# Shaping a minibinder against a Clostridium glycosyltransferase

The starting design is a 72-residue minibinder with four helices, three of which rest against a putative glycosyltransferase from Clostridium.

Target sequence: MHSFNLEINDRIEVIVNEKPYKSLVIDIDDDVIKINLPANEGQYLMLHSGEKIEVNAYLENGNCFNFYSKVISKGKDGNILYYELEEPFNITAIQRRNFFRVGMVNSVQYKNITNIHEEDFEDIPFKEALMVDLSGGGIKLKLKEKVSKDDLFFIKMKIKQKEFLLKGDIVRIEETYDNERLCGIRFLDITEAQSDIIIEELFEIMRKQRARS

Starting binder: DKPYDEVRKKIRAGENVVEILENFFSDVVKKYPDDSKKVFEAYKRMRSVLRSEGLYEEAPNLLSFVQEAYQQ

Binder helices 3 and 4 gather around F203 on a target helix, whose acidic E192 and D196 pair with binder arginines. Helix 2 and the preceding loop meet a second patch around target K22 and Y44. All structures and binding outcomes here come from computation, not measurement.

Each variant is compared with the parent sequence, the best design so far. Changes always name binder residues, and the partners they touch belong to the target.

## Around target F203

What does E19->D/P60->D/N61->F/L63->A do? E19 hydrogen-bonds to the target backbone at E41 and G42, P60 has no stable partner, N61 grazes target E60, and L63 rests on F203.

Prediction: The variant ranks better and becomes the parent sequence. The binder shifts: F61 lies against target R96 and R97, A63 meets F100 and F203, D60 brushes R97 and N98, and D19 disengages. The smaller alanine and new ring may seat helix 4 better, though no change is isolated.

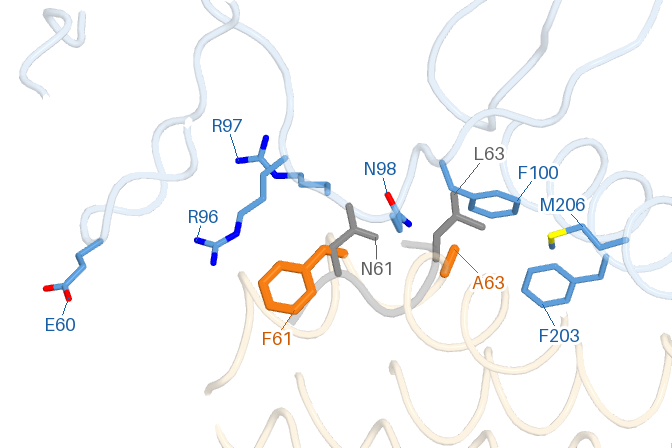
N61->F/L63->A near target R96, R97, F100 and F203, with old side chains gray, new ones orange and target residues blue. Here and below, any dashes link polar atoms that lie close in one sampled model; the text goes by what most predictions agree on, which may be fewer bonds.

How does D35->N/S36->A/F40->W/A69->T fare? S36 hydrogen-bonds to target E204, and F40 nests among D196, I199, E200 and F203. D35 and A69 skim target R207 and R210, respectively.

Prediction: It is a far poorer predicted binder. W40 keeps the same neighbors and T69 gains a backbone hydrogen bond to target R210, but the bond to E204 disappears. That loss, or crowding by tryptophan, may be responsible.

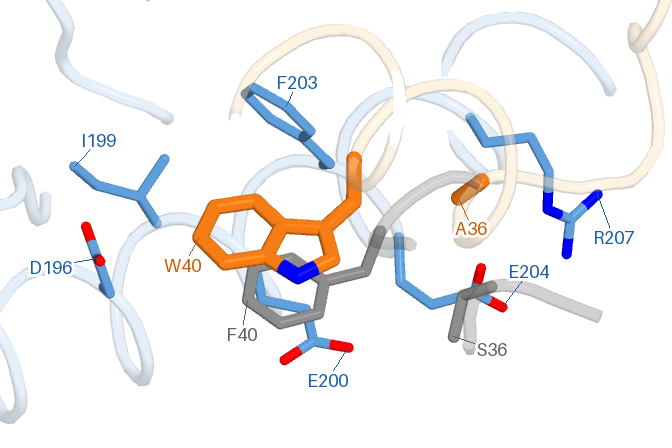
S36->A/F40->W beside target I199, E200, F203 and E204.

What follows from R47->Y/D60->T? R47 forms salt bridges with target E192 and D196, while D60 only brushes R97 and N98.

Prediction: This pair ranks far worse, with no reliable placement on the target. Tyrosine cannot supply arginine's positive charge, a plausible cause.

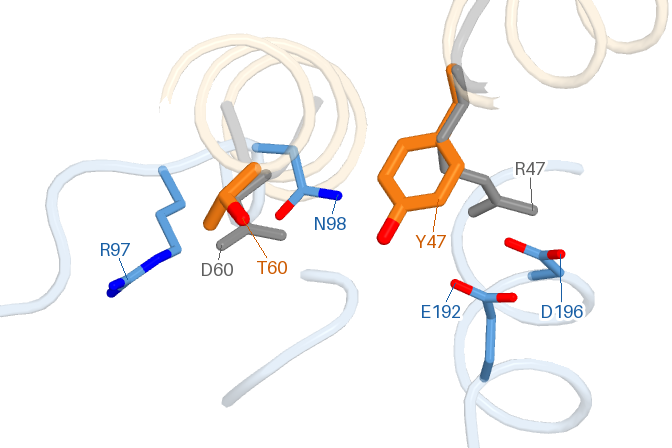
R47->Y/D60->T overlaid on the parent pose, near target R97, N98, E192 and D196.

## Along the target helix, from E192 to R210

What happens with D35->T/Y70->P? D35 skims target R207, and Y70 lies across F203, M206 and R207.

Prediction: The changes are predicted to be strongly deleterious. T35 still skims target R207, but the binder moves and P70 holds no lasting contact. Proline removes the aromatic surface and probably disturbs the end of helix 4.

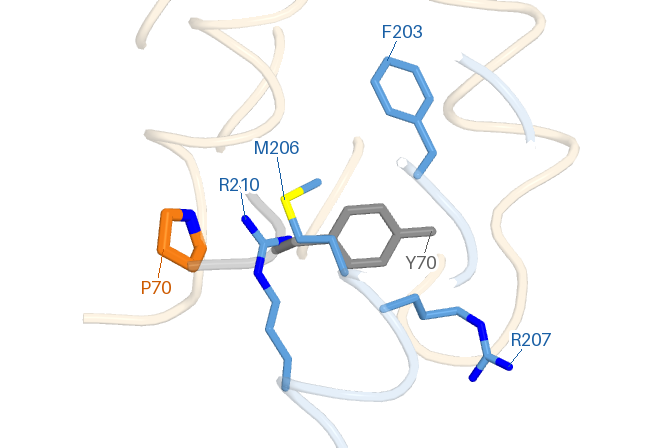
Y70->P beside target F203, M206, R207 and R210.

Where does Y43->G/R47->K rank? Y43 covers target I199 and F203, and R47 bridges E192 and D196.

Prediction: It ranks far worse. G43 loses the packing and K47 scarcely reaches target E192, although binder K44 picks up a salt bridge to D196. Losing the ring and arginine's reach could both matter.

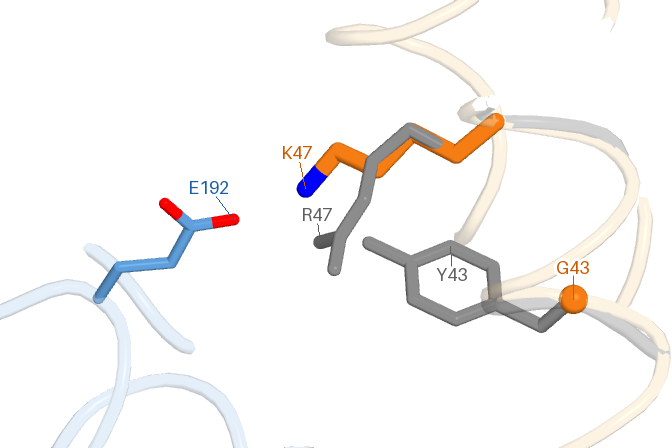
Y43->G/R47->K near target E192, with the parent overlaid on the new pose.

What about R47->H/E57->D/L62->I/V66->L? R47 holds the acidic pair, E57 grazes target N61 and G62, L62 has no regular partner, and V66 sits on target F203.

Prediction: The variant underperforms badly in silico. Its placement is too uncertain to assign contacts, but a short, mostly neutral histidine is unlikely to preserve the salt bridges.

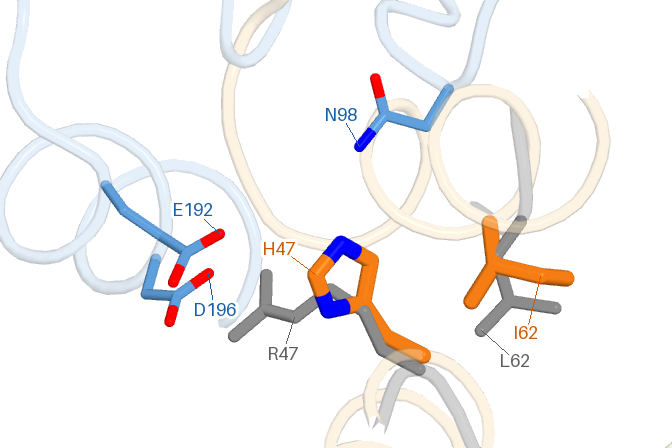
R47->H/L62->I overlaid on the parent pose, near target N98, E192 and D196.

Does K37->H/E57->T make a difference? K37 lightly touches target E200, and E57 is similarly loose against target N61 and G62.

Prediction: The pair is predicted to be roughly neutral and is not kept. In a shifted pose, H37 hydrogen-bonds to target E200 and T57 brushes G62. These peripheral contacts seem to add little.

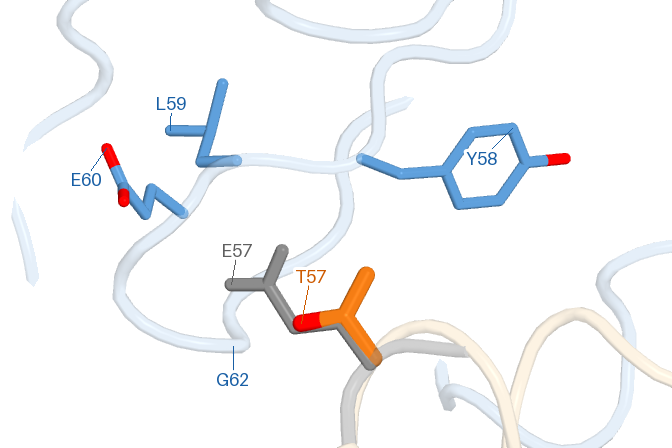
E57->T near target E60 and G62, with the parent overlaid on the new pose.

## Packing against target I199, F203 and M206

How does V39->L/Y43->W/D60->N/A63->S compare? V39, Y43 and A63 share target F203, with Y43 also on I199 and A63 on F100. D60 brushes target R97 and N98.

Prediction: It is a poorer predicted binder. W43 adds contact with target D196 and N60 still grazes R97, but L39 nearly loses F203 and S63 leaves it. Added bulk and polarity may loosen this hydrophobic cluster.

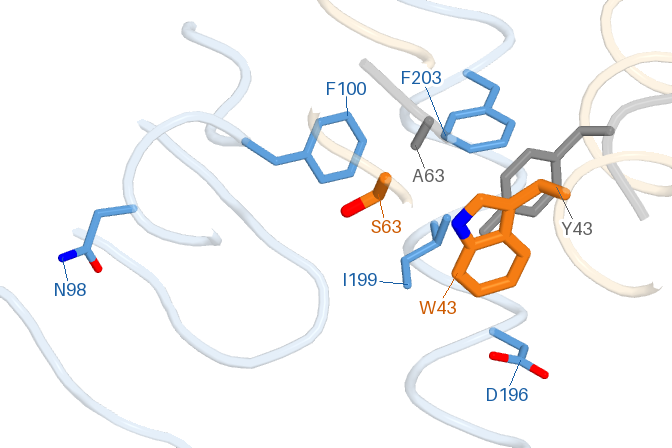
Y43->W/A63->S among target F100, D196, I199 and F203.

What does D35->E/Y70->L bring? D35 sits at the edge of target R207, while Y70 spans F203, M206 and R207.

Prediction: The result ranks far worse. E35 remains peripheral, and L70 keeps target F203 and M206 but loses R207 as the binder shifts. Like the proline variant, this suggests a role for the ring, though both also alter D35.

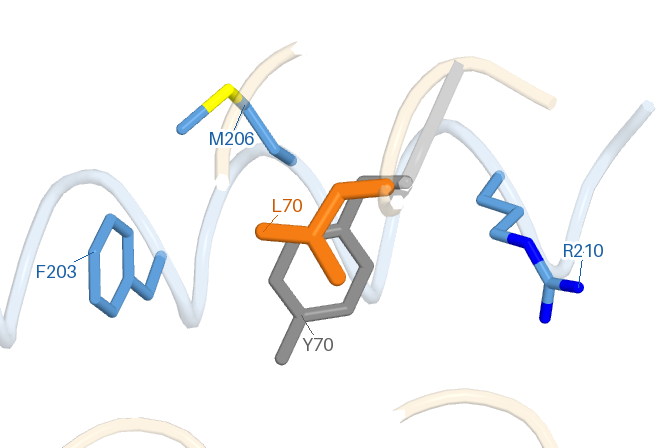
Y70->L near target F203, M206 and R210, with the parent overlaid on the new pose.

What is the effect of K37->L/V66->L? K37 just reaches target E200, and V66 rests against F203.

Prediction: In silico, it underperforms by a wide margin. Both leucines keep the old partners, but binder Y70 loses target F203. A larger residue at 66 may crowd the cluster, though the contacts hardly explain so large a drop.

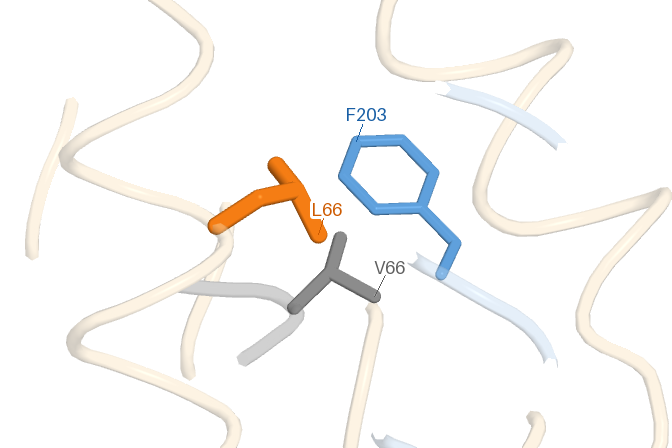
V66->L against target F203.

And Y43->F/K44->L? Y43 lies on target I199 and F203, while K44 grazes D196.

Prediction: This variant ranks about the same, so the parent sequence stays. F43 preserves the packing and L44 still grazes target D196, while binder F61 loses R97. The tyrosine hydroxyl appears dispensable.

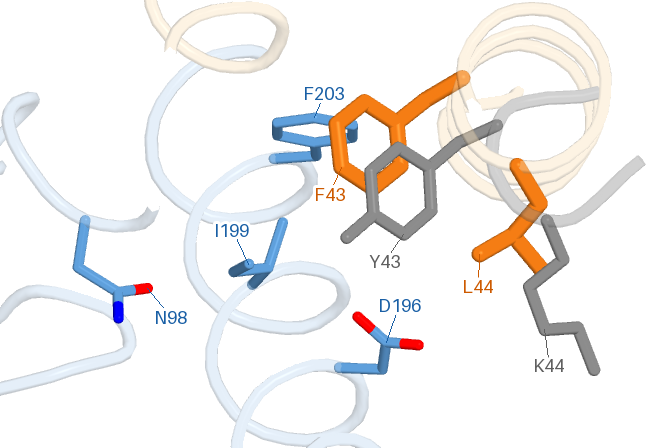
Y43->F/K44->L beside target D196, I199 and F203.

## The acidic patch and the target loop around F100

What comes of R47->L/S64->T? R47 pairs with target E192 and D196, and S64 skims R97, N98 and F100.

Prediction: The combination is predicted to be highly deleterious, and no dependable complex emerges. Leucine cannot form salt bridges, the likelier problem, although threonine's branching may also strain helix 4.

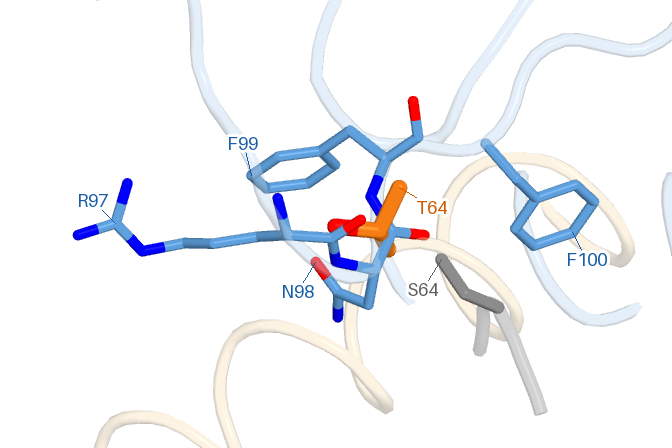
S64->T overlaid on the parent pose, near target R97, N98, F99 and F100.

How does F40->H/D60->Y/V66->Y/Q72->I perform? F40 and V66 both press on target F203. D60 lightly touches target R97 and N98, as Q72 does R210.

Prediction: It is a much poorer predicted binder, with no trustworthy pose. Polar histidine and a bulky tyrosine at 66 could disrupt the cluster, but the four effects cannot be separated.

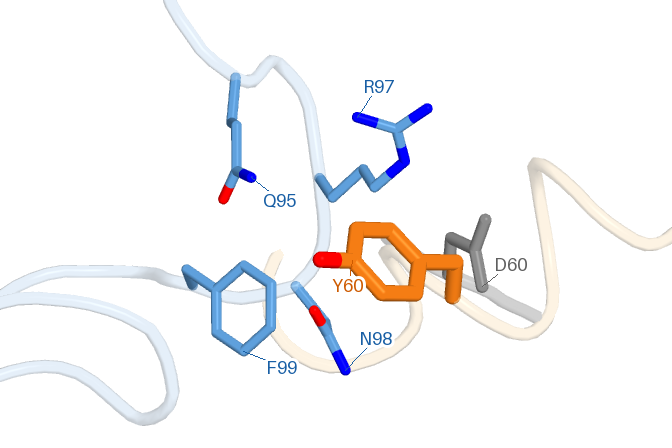
D60->Y overlaid on the parent pose, near target Q95, R97, N98 and F99.

Where does R47->M/R51->V/F61->M/V66->I land? Both arginines pair with target E192, and R47 also with D196. F61 leans on target R96 and R97, and V66 on F203.

Prediction: It ranks far worse. The binder shifts, M47 and V51 disengage, and M61 only grazes target R97, while I66 retains F203. Binder K44 again pairs with target D196, apparently too little to replace the arginines.

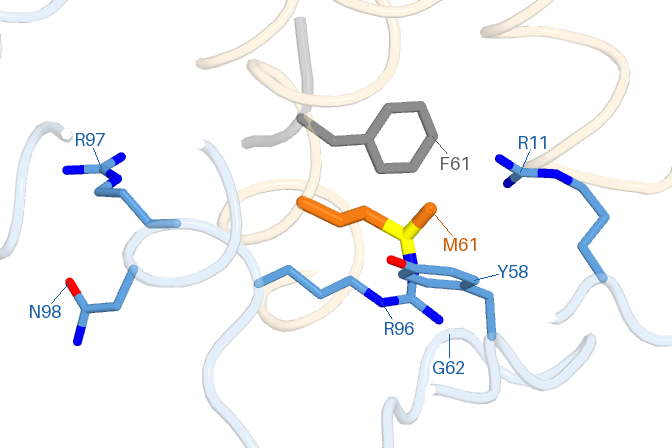
F61->M near target R11, R96, R97 and N98.

What does R12->K/A59->N do? Neither residue has a lasting target contact in the parent sequence.

Prediction: The variant outperforms the parent sequence in silico, and both changes are kept. N59 hydrogen-bonds to target E192, while K12 remains unengaged. The pose shifts: binder F61 leaves target R96 and R97, and binder N16, V18 and D19 gain contacts with L37, K22 and Y44, respectively. The bond to E192 may favor this seating, though a contribution from K12 cannot be excluded.

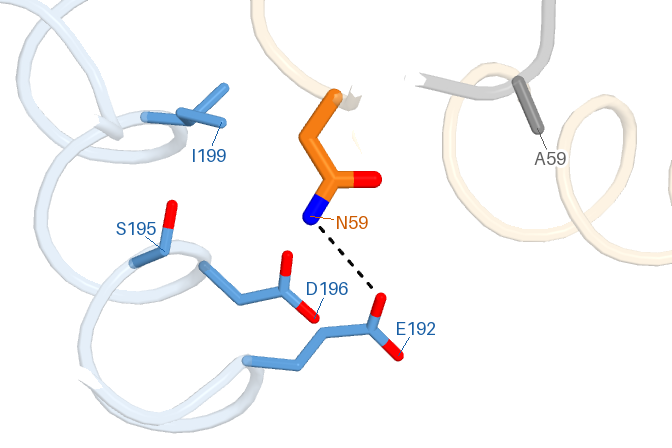
A59->N near target E192, S195, D196 and I199, with the parent overlaid on the new pose.

## The whole interface

The best design carries R12->K/E19->D/A59->N/P60->D/N61->F/L63->A. It ranks far better than the start, and its interface is confidently predicted.

Final binder: DKPYDEVRKKIKAGENVVDILENFFSDVVKKYPDDSKKVFEAYKRMRSVLRSEGLYEENDFLASFVQEAYQQ

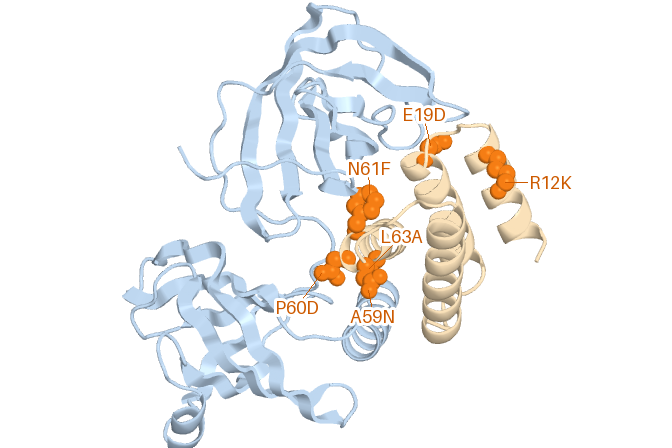
The final complex, with the target pale blue, the binder pale orange and side chains that differ from the start as orange spheres.

The predictions favor a closely fitted hydrophobic cluster on target I199 and F203: binder F40, tyrosine or phenylalanine at 43, and compact V39, A63 and V66. Beside it, binder S36 hydrogen-bonds to target E204, and aromatic Y70 covers M206 and R207. At target E192 and D196, they favor arginine at binder position 47, supported at E192 by R51 and N59.

In the final model, binder D60, F61, S64 and Q67 add polar and aromatic contacts with the target loops around F99, F100 and G136. Acidic binder E58 and E68 pair with target R11 and K22.

The predictions disfavor replacing binder R47 or F40, enlarging V66, and removing the aromatic ring at 43 or 70, although each of these lessons rests on variants with several changes.